Variants of a minibinder against a Sphingomonadaceae glutaredoxin

Target, glutaredoxin from Sphingomonadaceae: MASAYRARGSAAAPIVIYGSRWCGITMMVRRHLDRAGIPYRFVDWEAHPEVRSELEWLAGGRLASPTIKLGGQVLVQPSMRELEWALARVGYR

Starting minibinder: GKMTADEFEAKVRALVEADASLEDYEALMAEVAASLGLSNLNMFFDPDRPTLSFSNGDEGELTFESREAAEEVFNLVVDAMEAAEERELA

Backbone model:
């Protein structure tokens, strides 16, 4: 189990999840982070269409949900194993 | 051929009954996506349409009898994958 990082005062790198709230992978990622107590910000591109061009740039020219910024990394539609590896690398485990 | 909504639902329910692994669900997502000519491993529900789609747009959709039927299968997959995650990564 990853160490609990407090939502406030954490030294861990911020996590931003871009995507659709109707996307299965995005929903699983959010539920996983919620259960682990890992803070993140969710940007729903349906509610914030202005972020779509940035998302396309981040995801290599396609609008892809989820696209996750994490510790200087960008994960595009990661498997749960890929997410865990990235979390461990930045100290969330 | 293309996997139908009925075929997908049947495969999902079989995996649920078997307490299948997260890897099994990921393989099913890859299978349905490939049958639709896609390489992405994602599933989208549209609250206004009776469909599940496997791309970032309308392309590559399975059409159900109703929005409620599509929503039921969507939630079944997400809930089952979450349960599998809990068993394997906890």

All structures are predicted, and every binding outcome is computed from their interfaces rather than measured.

E85F versus the starting design, the first incumbent: the predicted advantage goes to the mutant. In binder helix 3, Glu85 hydrogen-bonds to target His32, pairs with target Arg35 and rests against target Met80. Phe85 gives up the polar interactions and lies against target His32, Met80 and Glu84, a patch that seems to suit a large nonpolar ring. Elsewhere, binder Glu26 and Glu88 gain salt bridges to target Arg81, and binder Glu86 gains a hydrogen bond to target His32. E85F is carried forward.

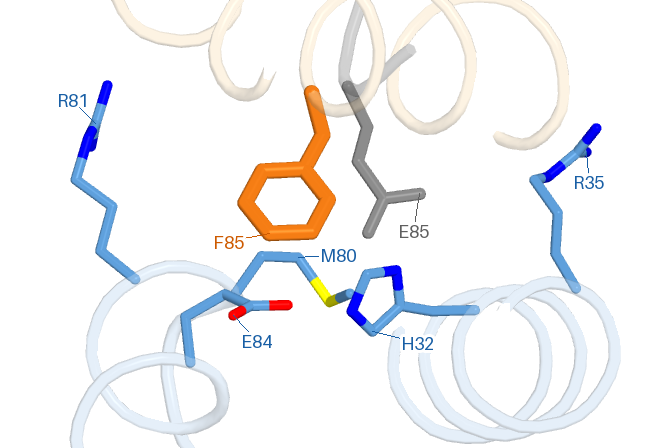
E85F, with the old side chain in gray, the new one in orange, and target His32, Arg35, Met80, Arg81 and Glu84 in blue. These views use one predicted model apiece and draw its polar contacts as dashes; the text follows the consensus of the predictions, so the two can differ.

In predicted binding, the E88G mutant is impaired. Glycine removes the salt bridge from binder Glu88 to target Arg81 and makes no lasting contact of its own. It may also loosen the end of helix 3. Glu88 stays.

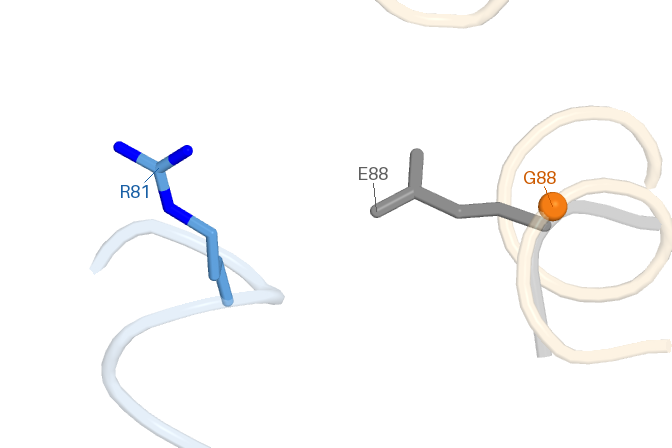
E88G beside target Arg81.

With E82Q included, the binder is expected to track the incumbent closely. Glu82, in helix 3, lies against target Arg31 and pairs with target Arg35. Glutamine trades that pairing for contact with target His32, while binder Glu86 loses its hydrogen bond to the same histidine. Gains and losses apparently cancel, and the replacement is not kept.

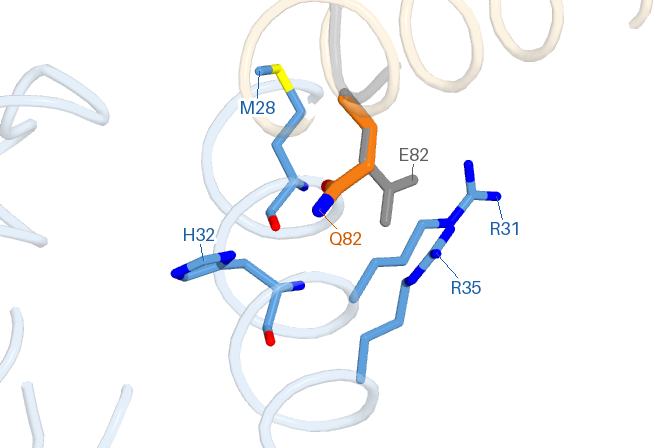
E82Q among target Met28, Arg31, His32 and Arg35.

F85G versus the incumbent: a large predicted advantage to the incumbent. Without the ring that covers target His32, Met80 and Glu84, the binder cannot be placed reliably on the target. This suggests that Phe85 is an anchor, although glycine could also weaken the helix. Phe85 is retained.

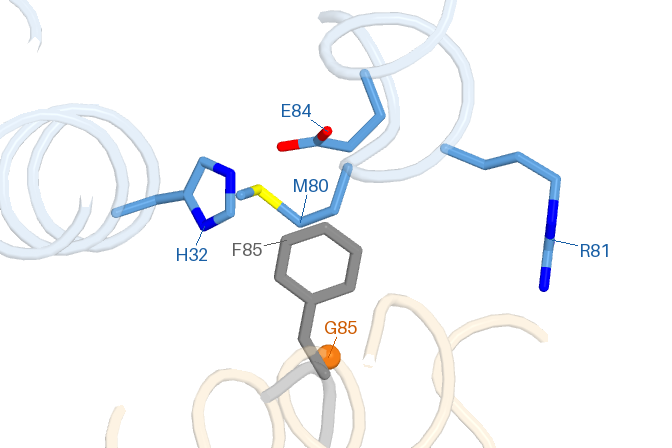
F85G with target His32, Met80, Arg81 and Glu84.

Modelled binding of the E23S+E88R mutant is severely impaired. In the incumbent, Glu23 of helix 2 only grazes target Arg81, whereas binder Glu88 forms a salt bridge with it. The mutant has no dependable bound arrangement from which to read new contacts. Repulsion between binder Arg88 and target Arg81 is plausible, but the effects of the two replacements cannot be separated here. Both are dropped.

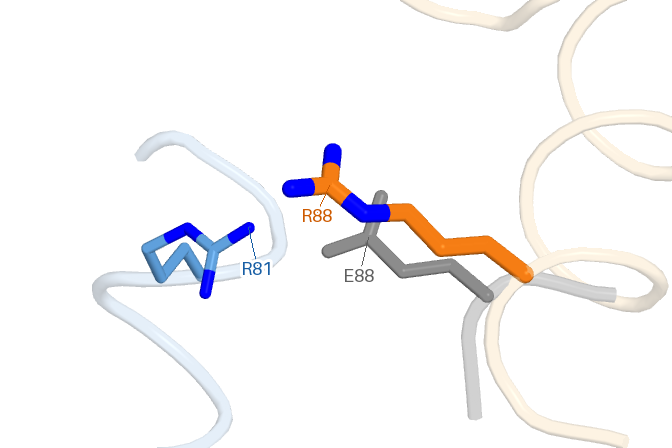
E88R beside target Arg81.

With E82Y in place, the binder is predicted to outbind the incumbent. Where glutamate meets target Arg31 and Arg35, tyrosine spreads across target Met28, Arg31, His32 and Arg35 and hydrogen-bonds to the histidine. Broad aromatic packing on this target helix probably outweighs the lost salt bridge. The gain comes even though binder Phe74 leaves target Cys23 and binder Glu86 loses its hydrogen bond to target His32. E82Y joins E85F in the incumbent.

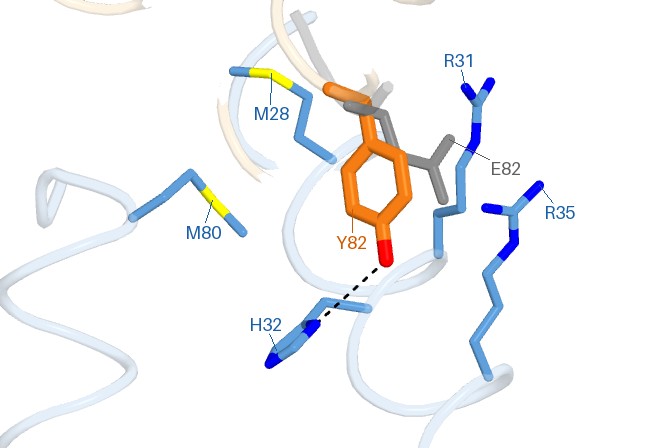
E82Y among target Met28, Arg31, His32, Arg35 and Met80.

N56V+Y82E versus the incumbent: the computed advantage lies with the incumbent. Binder loop residue 56 is marginal in either form, brushing target Trp45 and Leu63 as asparagine and only Leu63 as valine. Binder Glu82 forms salt bridges with target Arg31 and Arg35 but leaves Met28 and His32, while binder Val78 picks up target Gly24. Given the preceding mutant, loss of the ring is the likelier cause. Neither replacement is kept.

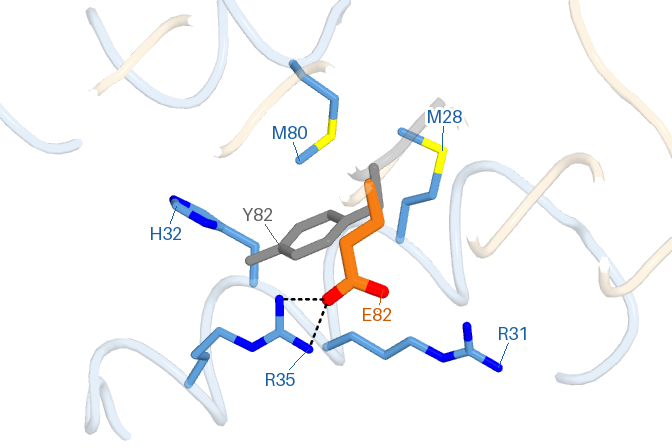
Y82E among target Met28, Arg31, His32, Arg35 and Met80.

In predicted binding, the F44I+E86Q mutant is essentially unchanged. Binder loop residue Phe44 touches target Ser20, Cys23 and Ser65, while isoleucine reaches only Cys23, a contact that binder Phe74 also regains. In helix 3, Gln86 reduces a salt bridge with target Arg35 to a glancing touch. Both positions appear to have some latitude, at least in this combination, and the incumbent stands.

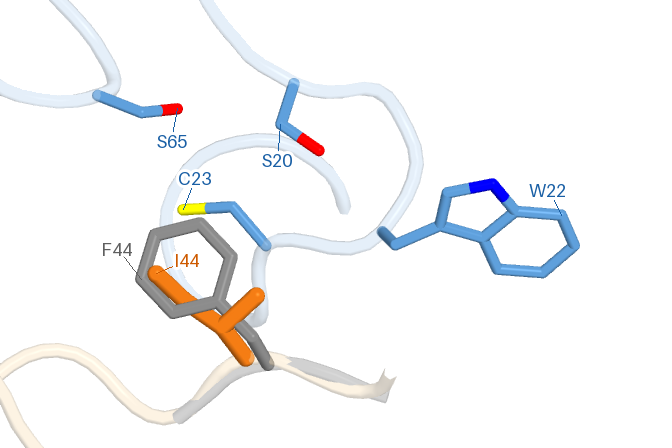
F44I with target Ser20, Trp22, Cys23 and Ser65.

Carrying P47F+Y82Q, the binder is expected to fall far short of the incumbent. Binder loop residue 47 sits against target Trp22 as either proline or phenylalanine. Binder Gln82 keeps target Arg31 but loses the tyrosine's contacts with Met28, His32 and Arg35. The smaller footprint and a loop no longer stiffened by proline may both contribute, and the pair is discarded.

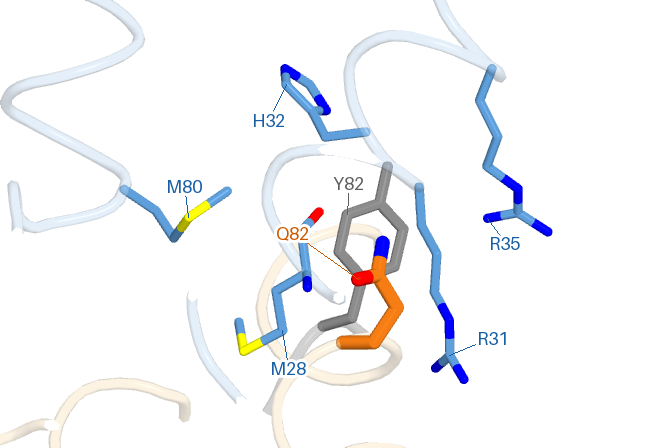
Y82Q among target Met28, Arg31, His32, Arg35 and Met80.

Y82K versus the incumbent: the prediction favors the incumbent by a wide margin. Lysine still reaches target Arg31 and His32, but it lacks the ring and brings a positive charge near target Arg35, which probably repels it. The surrounding interface shifts as well. Binder Glu26, Phe44 and Met81 lose their interactions with target Arg81, Ser65 and Met28, respectively. New contacts from binder Asn75 to target Arg31, and from binder Val78 to target Met28 and Arg31, evidently do not compensate. Tyr82 stays.

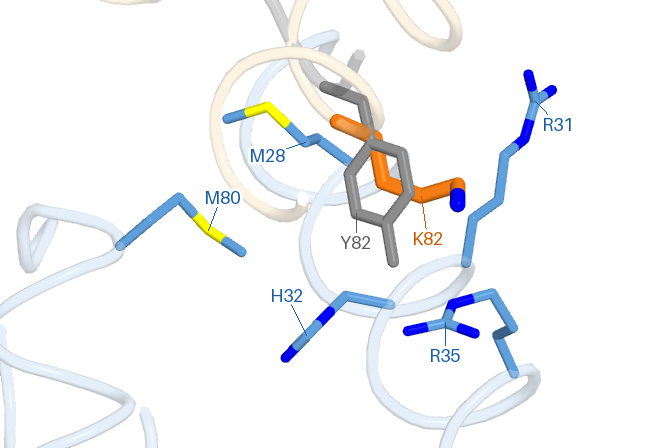
Y82K among target Met28, Arg31, His32, Arg35 and Met80.

Computed binding of the L89I mutant is about the same as the incumbent's. Leu89, at the end of binder helix 3, leans on target Glu84, whereas isoleucine only skims target His32 and Glu84. The exact shape of this side chain seems to matter little, and leucine remains.

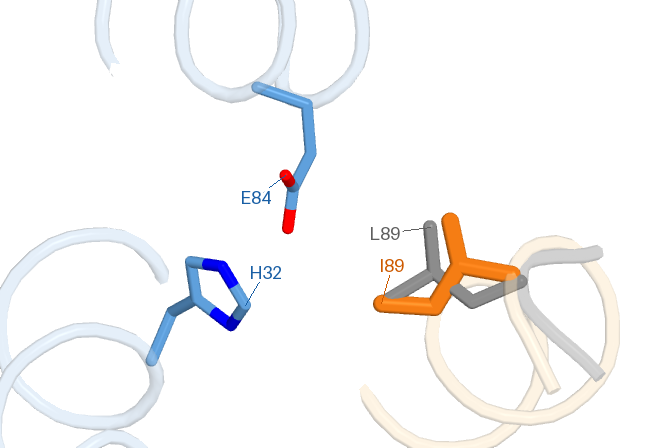
L89I beside target His32 and Glu84.

With P47Y included, the binder is predicted to underperform the incumbent. Tyrosine meets target Trp22 as proline does, so the local contacts do not explain the decline. Elsewhere, the salt bridge from binder Glu26 to target Arg81 disappears. Proline may help by restraining the loop backbone, and it is retained.

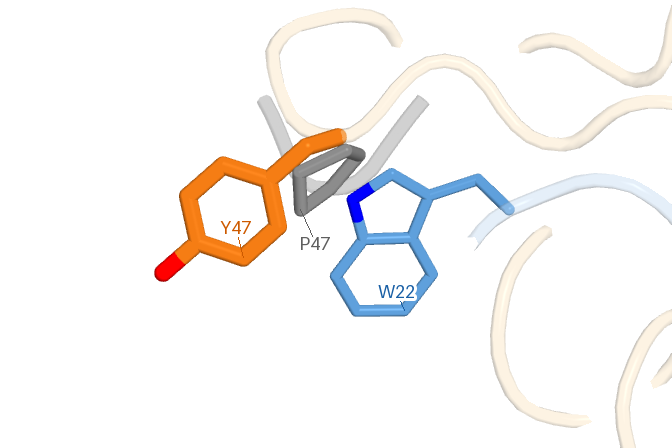
P47Y beside target Trp22.

L41P+N75F versus the incumbent: the modelled advantage goes to the mutant. Asn75 in binder helix 3 has no consistent partner, while Phe75 settles against target Met27, whose sulfur-bearing side chain is a natural match for an aromatic ring. In the binder loop, Leu41 brushes target Ile25 and Pro41 instead brushes target Gln77, against which binder Asn42 now packs. The gain could come from the new ring, a better-set loop or both. Both replacements are carried forward.

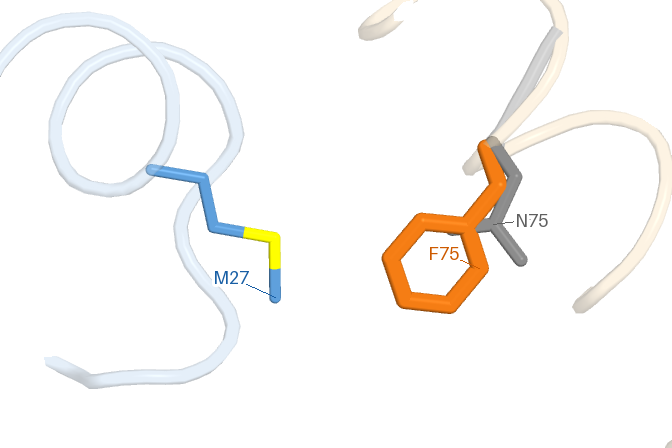
N75F beside target Met27.

In predicted binding, the L89I mutant of this new incumbent is effectively unchanged. Packing against target Glu84 again gives way to faint contact with target His32 and Glu84. Binder Leu22 now meets target Arg81, and binder Tyr82 recovers a hydrogen bond to target His32 that the incumbent lacks, without evident net benefit. The replacement is not adopted.

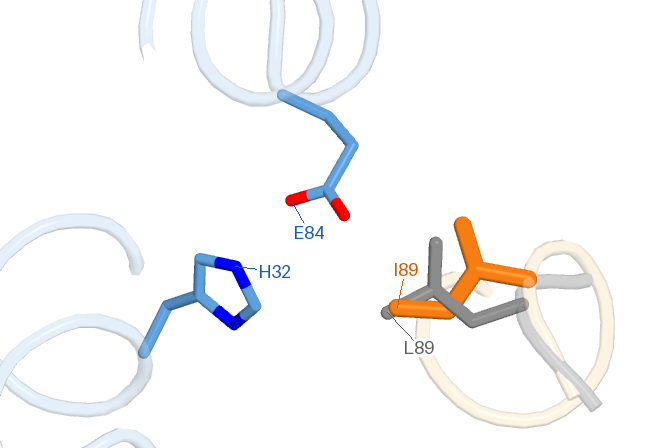
L89I with target His32 and Glu84.

With D79R+F85G present, the binder is expected to underperform the incumbent badly. Asp79 in helix 3 forms a salt bridge with target Arg31, and arginine sets a like charge there instead. Binder Gly85 abandons target His32, Met80 and Glu84. Binder Glu26 and Glu88 also lose their pairing with target Arg81, and binder Asn42 slips off target Gln77. Because F85G alone is very damaging in an earlier incumbent, the share due to D79R is uncertain. Neither is kept.

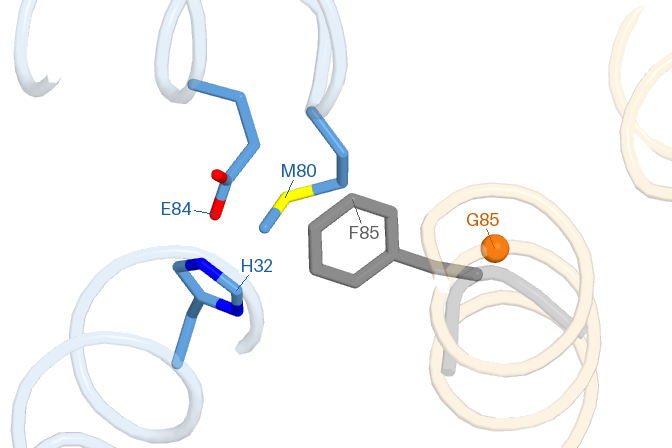
F85G with target His32, Met80 and Glu84.

E23R versus the incumbent: a predicted tie. Binder Glu23 makes only fleeting contact with target Arg81, and arginine puts a positive charge near that residue at no clear cost. The position is probably peripheral enough for solvent to screen the repulsion. Glu23 stays.

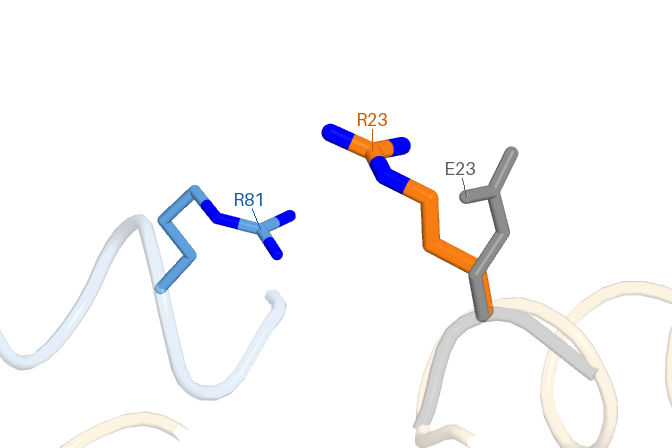
E23R beside target Arg81.

Modelled binding of the D79Q+L89A mutant is impaired. The binder loses the salt bridge from Asp79 to target Arg31 and the packing of Leu89 against target Glu84, and neither new side chain finds a stable partner. Binder Tyr82 also loses touch with target Met28. Either replacement or both could be responsible, and the pair is set aside.

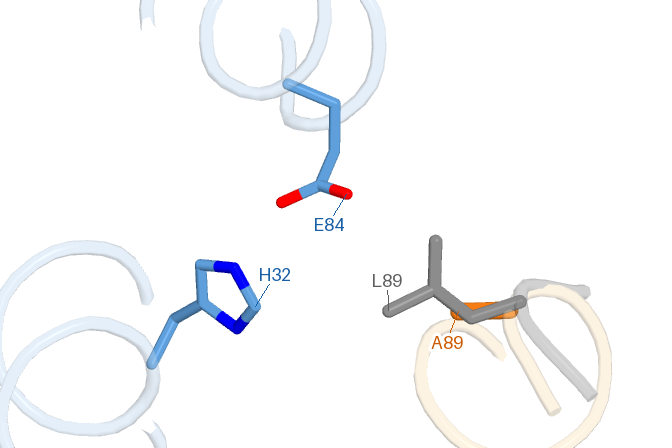
L89A beside target His32 and Glu84.

The best design overall carries L41P+N75F+E82Y+E85F. It is predicted to bind far better than the starting design, and its interface is modelled with confidence.

Final sequence: GKMTADEFEAKVRALVEADASLEDYEALMAEVAASLGLSNPNMFFDPDRPTLSFSNGDEGELTFESREAAEEVFFLVVDAMYAAFERELA

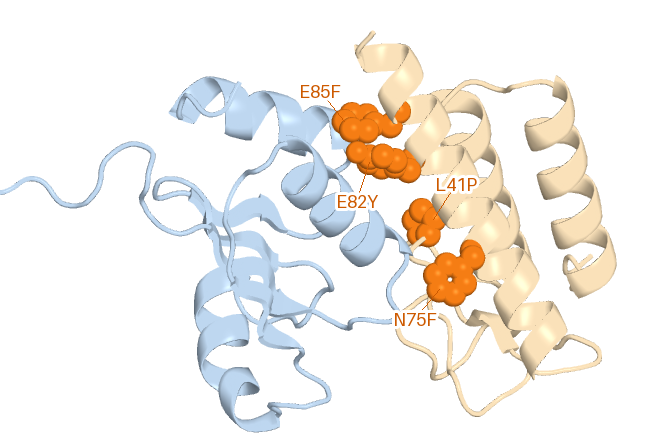
The final complex, with the target in pale blue, the binder in pale orange and the side chains that differ from the start as orange spheres.

Against this target, the predictions favor a helix that presents aromatic side chains flanked by acidic ones. The clearest support is for binder Phe85, over target His32, Met80 and Glu84, and binder Tyr82, across target Met28, Arg31, His32 and Arg35. Binder Phe74 and Phe75 extend this surface to target Met27, and binder Met81 to target Met28, although the benefit of Phe75 is seen only together with Pro41. Around them, binder Asp79 pairs with target Arg31, binder Glu86 with target Arg35, and binder Glu26 and Glu88 with target Arg81. Of these acids, Glu88 has the most direct support, while Glu86 appears more dispensable.

The favored design also has a loop in which binder Asn42, Met43 and Phe45 hydrogen-bond to the backbone of target Ser65, Gly24 and Trp22, respectively, with proline preferred to tyrosine at binder position 47. The predictions tolerate arginine at binder position 23 and isoleucine at 89. They argue against glycine at 85 or 88, against giving up the ring at 82, and against positive charge facing the target's arginines at 82 and, less certainly, at 79 and 88.